Scientist: The target is an XRE family transcriptional regulator from Cyanophyceae, and the site is a mostly helical surface.

Its sequence is: MASSSSTSLNPDQLEQLEGFLKDWLRHSGRTQSDLRRALRAGSIRMPVLLQELQRTVVSGGVSALAERLCGIEAQWLSGVEEPEAGSPVAVDDMSQLDLLLKSIQNDAA

The starting binder, a nanobody, is: QLQLVESGGGLVQAGGSMRLSCAASRNVFLATMGWHRQAPGKQRELVAKIFLIRPDYADSVKGRFTISRDNTKNTVYLQMNSLKVEDTAVYYCAARSLFDNRDYWGQGTQVTVSS

Colleague: All structures and binding outcomes here are computed predictions, not measurements. Numbering runs sequentially along each chain, without an antibody scheme.

Scientist: The first trial is L52I+S97E. Binder Leu52 in CDR2 touches target Phe20, Trp24, Leu69, Cys70 and Glu73; Ser97 in CDR3 has no stable contact. How would this variant fare against the start?

Colleague: Likely far better, so both changes enter the running best. Ile52 meets target Phe20, Asp23 and Trp24, while Glu97 has no stable partner. The pose shifts: binder Asn27 gains target Ala66 and Glu67, binder Phe29 gains target Phe20, and binder Ile53 loses target Ala74, Leu77 and a backbone hydrogen bond to Glu73. Engaging CDR1 may explain the gain, though this trial isolates neither change.

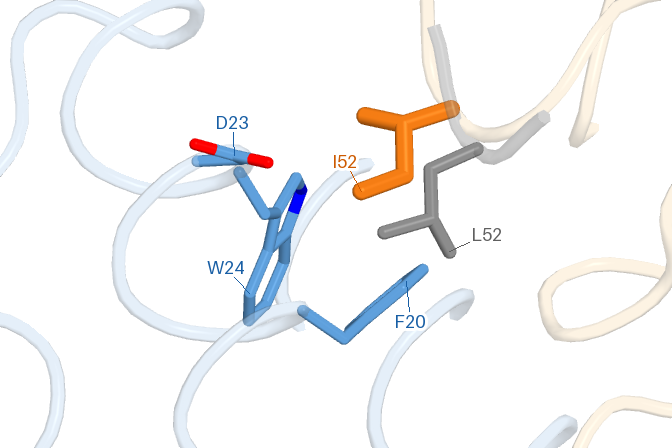
L52I near target Phe20, Asp23 and Trp24, with the old binder overlaid on the new pose, old side chain gray, new orange and target residues blue. Only one of the repeated predictions is pictured each time, with dashes for its possible hydrogen bonds; only those that persist from model to model count as bonds in the text.

Scientist: Arg96 in CDR3 has no lasting target contact. Does R96Y make the binder less effective?

Colleague: No, it is predicted to be about equally effective, and is not kept. Tyrosine finds no partner either, which probably explains the tie.

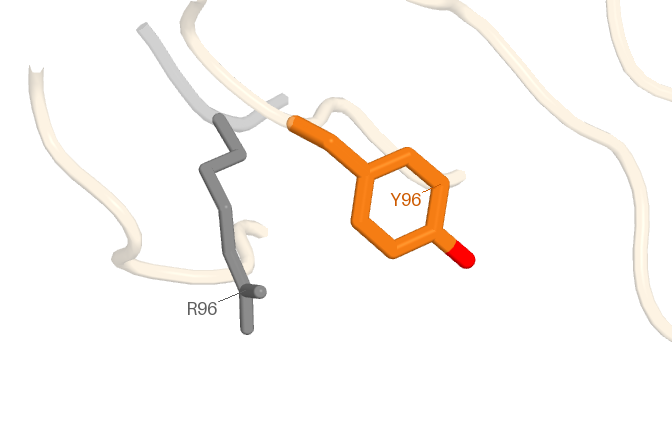
R96Y, with no target residue near enough to draw.

Scientist: I52L+R96Y pairs that change with replacing binder Ile52, which touches target Phe20, Asp23 and Trp24. Does it outperform the running best?

Colleague: No, it is predicted to underperform badly. In a different pose, Leu52 meets target Trp24, Leu69, Cys70 and Glu73, and Tyr96 grazes target Leu99. Since R96Y alone is neutral, leucine is the likely cause, perhaps by competing with CDR1 for that patch.

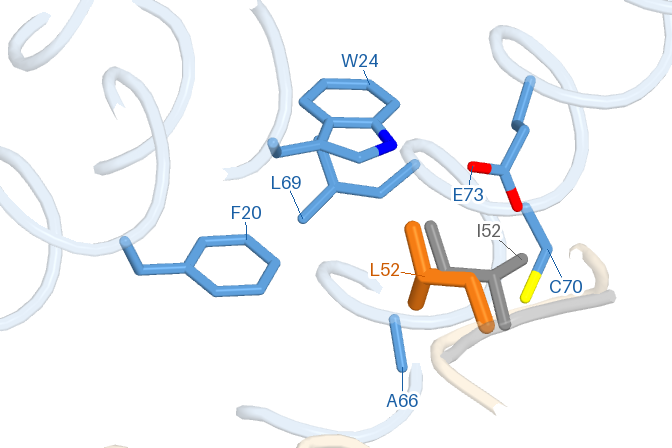
I52L near target Phe20, Trp24, Leu69 and Cys70, with the old binder overlaid on the new pose.

Scientist: Leu30 in CDR1 rests against target Phe20, Leu65 and Ala66; Leu98 in CDR3 brushes target Gln16. What is the expected outcome of L30G+L98A?

Colleague: Binding is likely much impaired, and no reliable pose emerges. Both changes remove nonpolar bulk, presumably weakening the packing, but their effects cannot be separated.

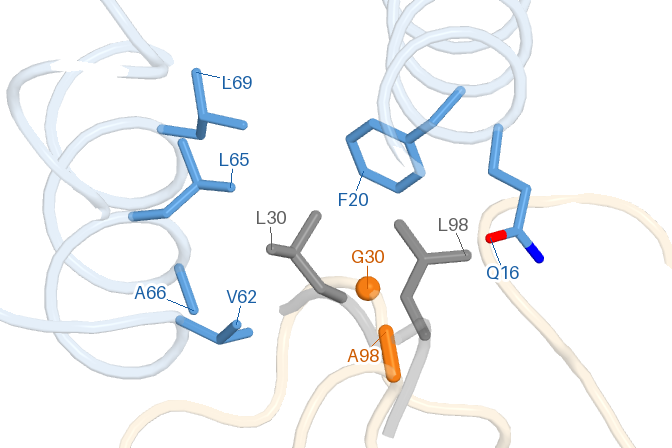
L30G+L98A overlaid on the earlier pose, near target Gln16, Phe20, Leu65 and Ala66.

Scientist: Arg26 in CDR1 makes no persistent contact. Is R26D expected to enhance or reduce affinity?

Colleague: Neither is expected, so Arg26 stays. Aspartate also lacks a partner, although binder Phe29 loses target Ala66. Charge seems to matter little here.

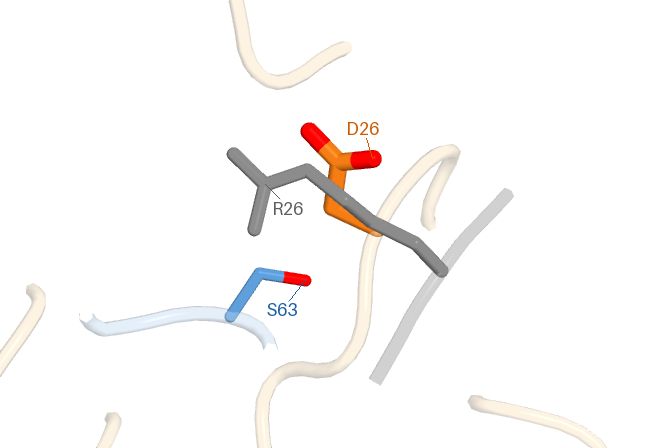
R26D near target Ser63.

Scientist: In CDR3, Leu98 grazes target Gln16 and Arg102 has no stable contact. True or false: L98H+R102L would boost affinity.

Colleague: False; predicted affinity goes down. His98 still grazes Gln16, Leu102 stays unengaged, and binder Phe99 gains a backbone hydrogen bond to target Gln13. These contacts do not explain the decline.

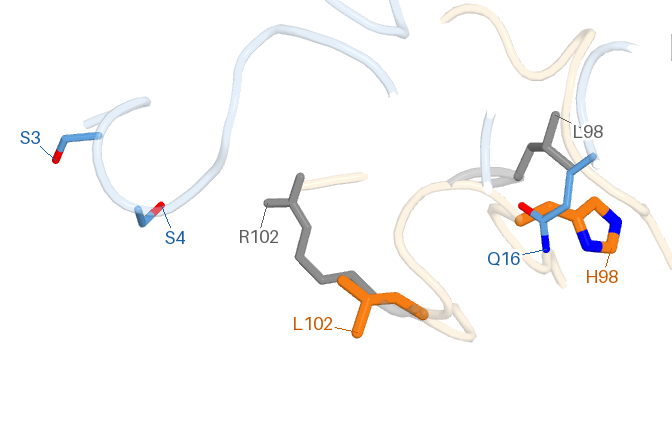
L98H+R102L with target Ser3, Ser4 and Gln16.

Scientist: Phe99 in CDR3 nestles among target Leu9, Gln13, Gln16, Leu17, Val62 and Leu65. How would a binder carrying F99K fare?

Colleague: Likely far worse than the running best, with no dependable pose. This largely nonpolar pocket probably cannot repay the cost of stripping water from lysine's charge.

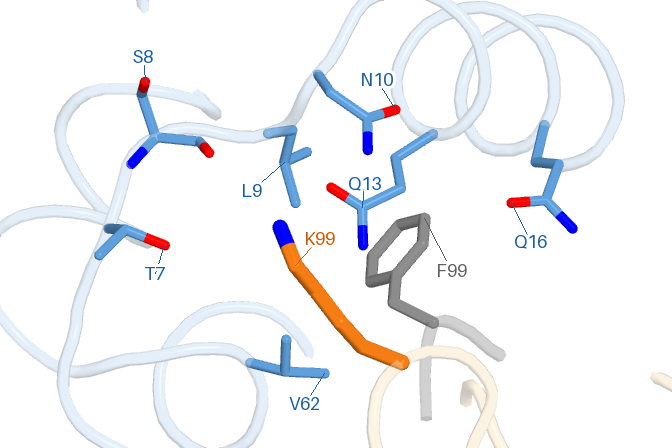
F99K overlaid on the earlier pose, near target Leu9, Gln13, Gln16 and Val62.

Scientist: I52K+R102D replaces binder Ile52, against target Phe20, Asp23 and Trp24, and the binder's unengaged Arg102. Is binding less effective?

Colleague: No, about equally effective in the predictions, and neither change is kept. Lys52 retains those partners, Asp102 has none, and binder framework residue Asn71 loses its hydrogen bond to target Glu73. Lysine's carbon chain may substitute for isoleucine, with Asp23 accommodating the charge.

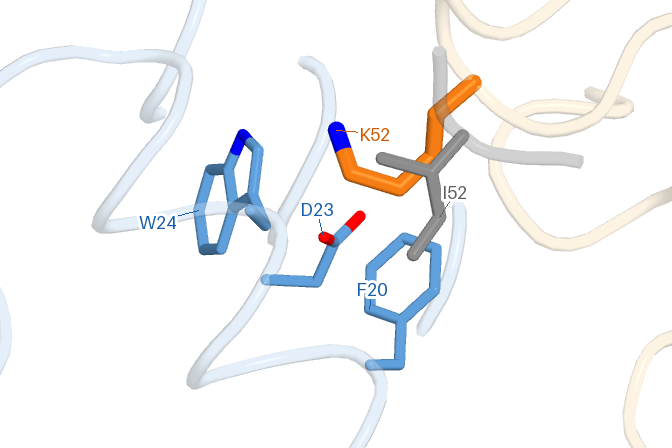
I52K near target Phe20, Asp23 and Trp24.

Scientist: F99Y adds a hydroxyl to binder Phe99, in the pocket lined by target Leu9, Leu17, Val62 and Leu65. Does it outperform the running best?

Colleague: No, it is predicted to underperform. Tyr99 keeps target Leu9, Gln13 and Gln16 and hydrogen-bonds to the Gln13 backbone, but loses Leu17, Val62 and Leu65. Binder Asn27 and Ile52 also lose target Ala66 and Asp23, respectively. The new bond apparently cannot replace the lost packing.

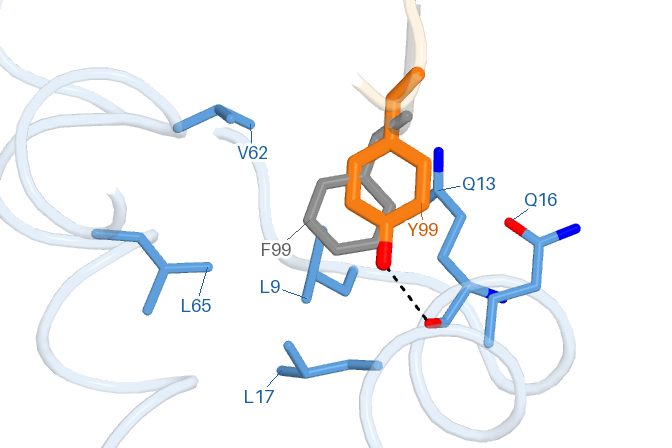
F99Y with target Leu9, Gln13, Leu17, Val62 and Leu65.

Scientist: Phe29 in CDR1 lies against target Phe20, Trp24, Ala66, Leu69, Cys70 and Glu73. What is expected of F29R?

Colleague: Likely severely impaired binding, and the pose is uncertain. Even with Glu73 nearby, a charged side chain probably suits this mostly hydrophobic patch poorly.

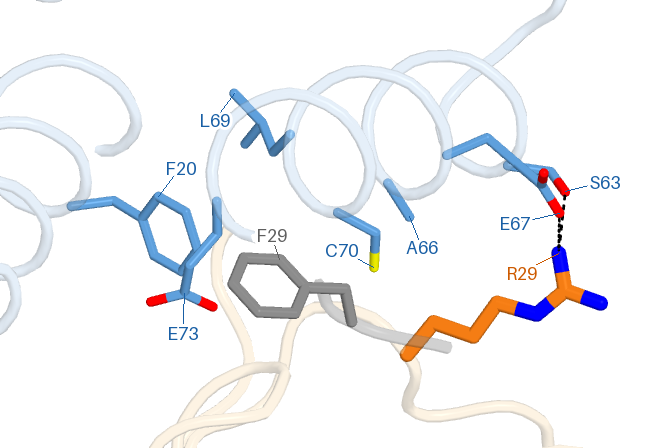
F29R with target Phe20, Ala66, Leu69, Cys70 and Glu73.

Scientist: Asn27 in CDR1 touches target Ala66, Glu67 and Cys70. Should N27Y enhance or reduce affinity?

Colleague: It is expected to reduce it sharply. Tyr27 retains only Glu67, suggesting that the ring is too bulky to sit as close to the helix.

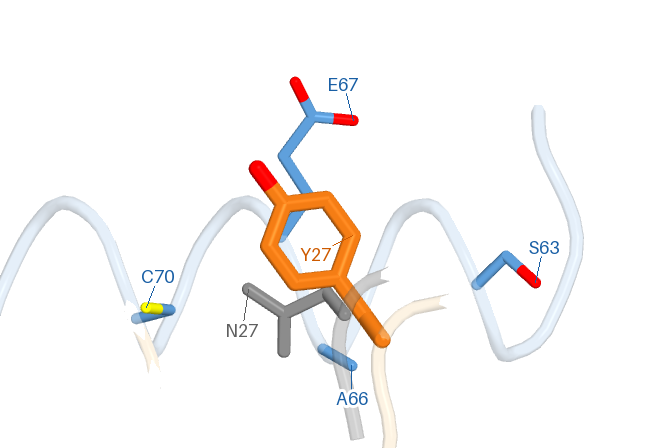
N27Y with target Ala66, Glu67 and Cys70.

Scientist: Arg54 in CDR2 forms a salt bridge with target Asp23. True or false: R54H would raise affinity.

Colleague: False; predicted affinity stays about level, and Arg54 remains. His54 only brushes Asp23, so the bridge seems to add little, perhaps because water competes for both charges.

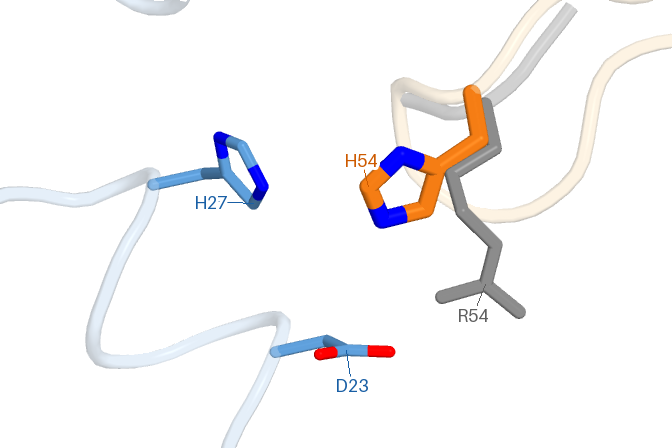
R54H near target Asp23 and His27.

Scientist: Binder Leu30 touches target Phe20, Leu65 and Ala66, and binder Ile52 touches target Phe20, Asp23 and Trp24. How would L30A+I52W fare?

Colleague: Likely far worse. Ala30 only skims Ala66, and Trp52 keeps just Phe20. Binder Asn27 and Phe99 lose target Glu67 and Leu17, respectively. Alanine may be too small, tryptophan too large, or both.

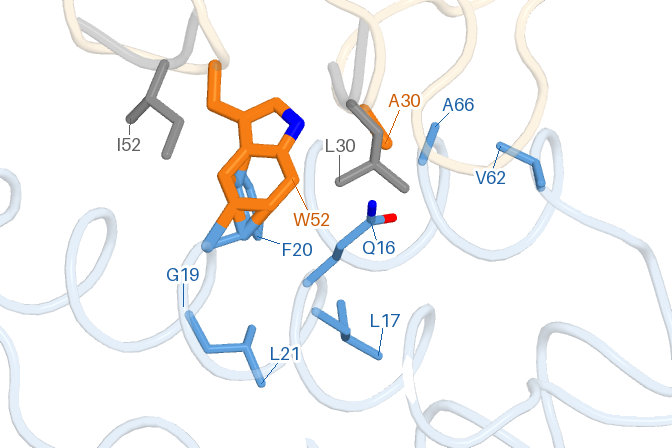
L30A+I52W with target Leu17, Phe20, Val62 and Ala66.

Scientist: Phe51 in CDR2 leans on target Phe20. Does F51S make the binder less effective?

Colleague: No, it is predicted to be more effective, and joins the running best. Ser51 has no lasting target contact, so contacts alone do not explain the gain. Removing the ring may let its neighbours settle around Phe20.

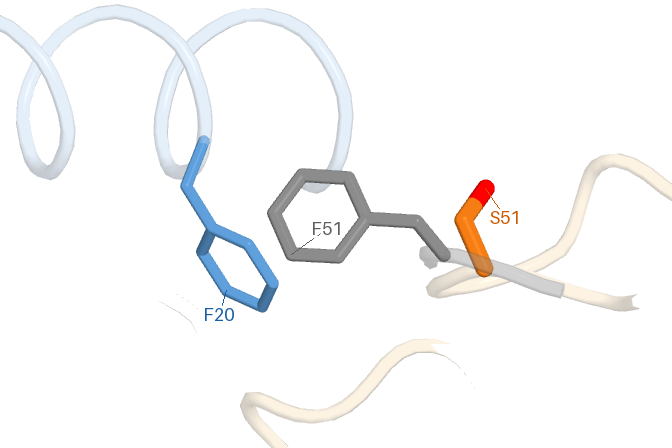
F51S near target Phe20.

Scientist: Binder Ile52 now touches target Phe20 and Trp24. Does I52L outperform this running best?

Colleague: No, it is predicted to fall far short. Leu52 keeps both partners and adds target Leu69 and Cys70, but the pose shifts. Binder Asn27 loses target Cys70, and binder Leu98 loses its backbone hydrogen bond to target Gln16. Leucine, here changed alone, again appears to intrude on the patch CDR1 uses.

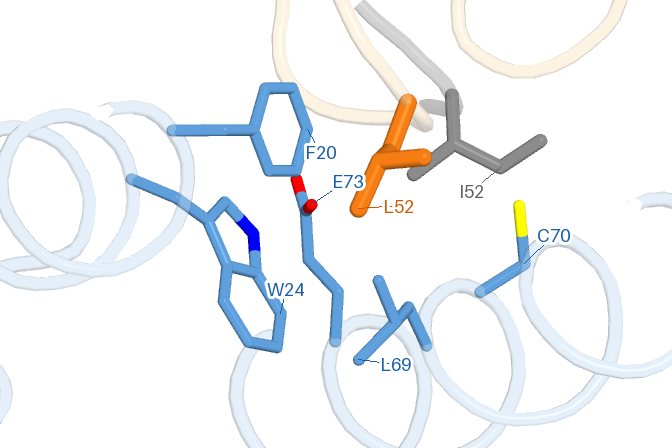
I52L near target Phe20, Trp24, Leu69 and Cys70, with the old binder overlaid on the new pose.

Scientist: Binder Phe29 still spans target Phe20, Trp24, Ala66, Leu69, Cys70 and Glu73. Is F29L expected to enhance or reduce affinity?

Colleague: It is expected to reduce it. Leu29 keeps only Trp24, Leu69 and Cys70. Binder Ile52 gains target His27, but binder Leu98 loses its backbone bond to target Gln16. Leucine probably supplies suitable chemistry without the ring's reach.

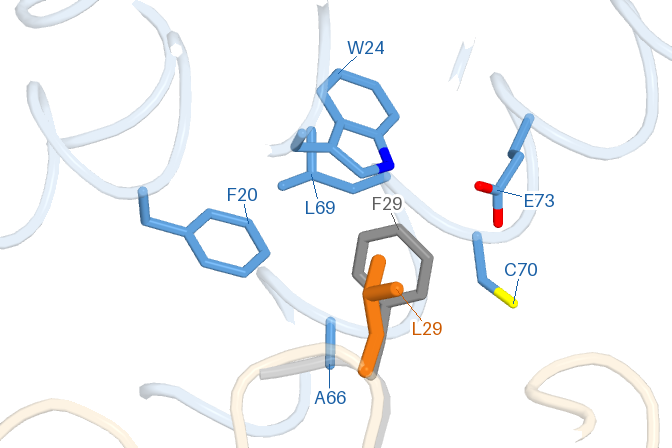
F29L with target Phe20, Trp24, Ala66, Leu69, Cys70 and Glu73.

Scientist: Which design is best overall?

Colleague: F51S+L52I+S97E, predicted to bind far better than the start, with a confidently modelled interface: QLQLVESGGGLVQAGGSMRLSCAASRNVFLATMGWHRQAPGKQRELVAKISIIRPDYADSVKGRFTISRDNTKNTVYLQMNSLKVEDTAVYYCAARELFDNRDYWGQGTQVTVSS

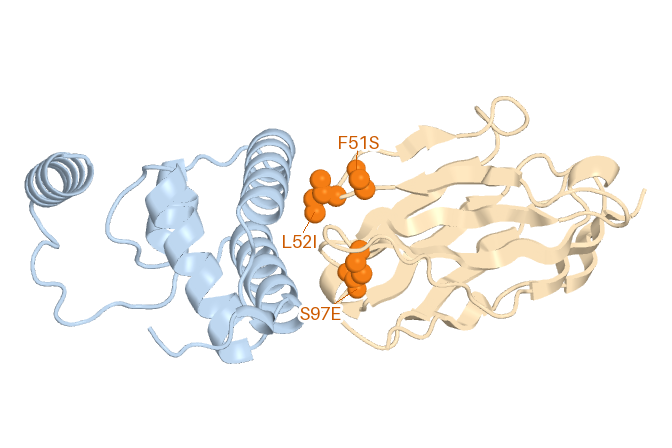
The final complex, target pale blue and binder pale orange, with side chains differing from the start as orange spheres.

Scientist: What does this target want from a binder?

Colleague: The predictions favor two phenylalanine anchors: binder Phe29 against target Phe20, Trp24 and Leu69, and binder Phe99 among target Leu9, Leu17, Val62 and Leu65. Around them on the binder, they favor compact Asn27, small Ser51 and Ile52, though lysine at 52 appears tolerated. Binder Leu30 and Leu98 look worth keeping, on evidence from paired changes only, while positions 26, 54 and 96 tolerate the changes tried.

They disfavor positive charge at either anchor, leucine at 29, tyrosine at 27 or 99, and leucine at 52, which can touch more of the target yet is predicted to bind much less well.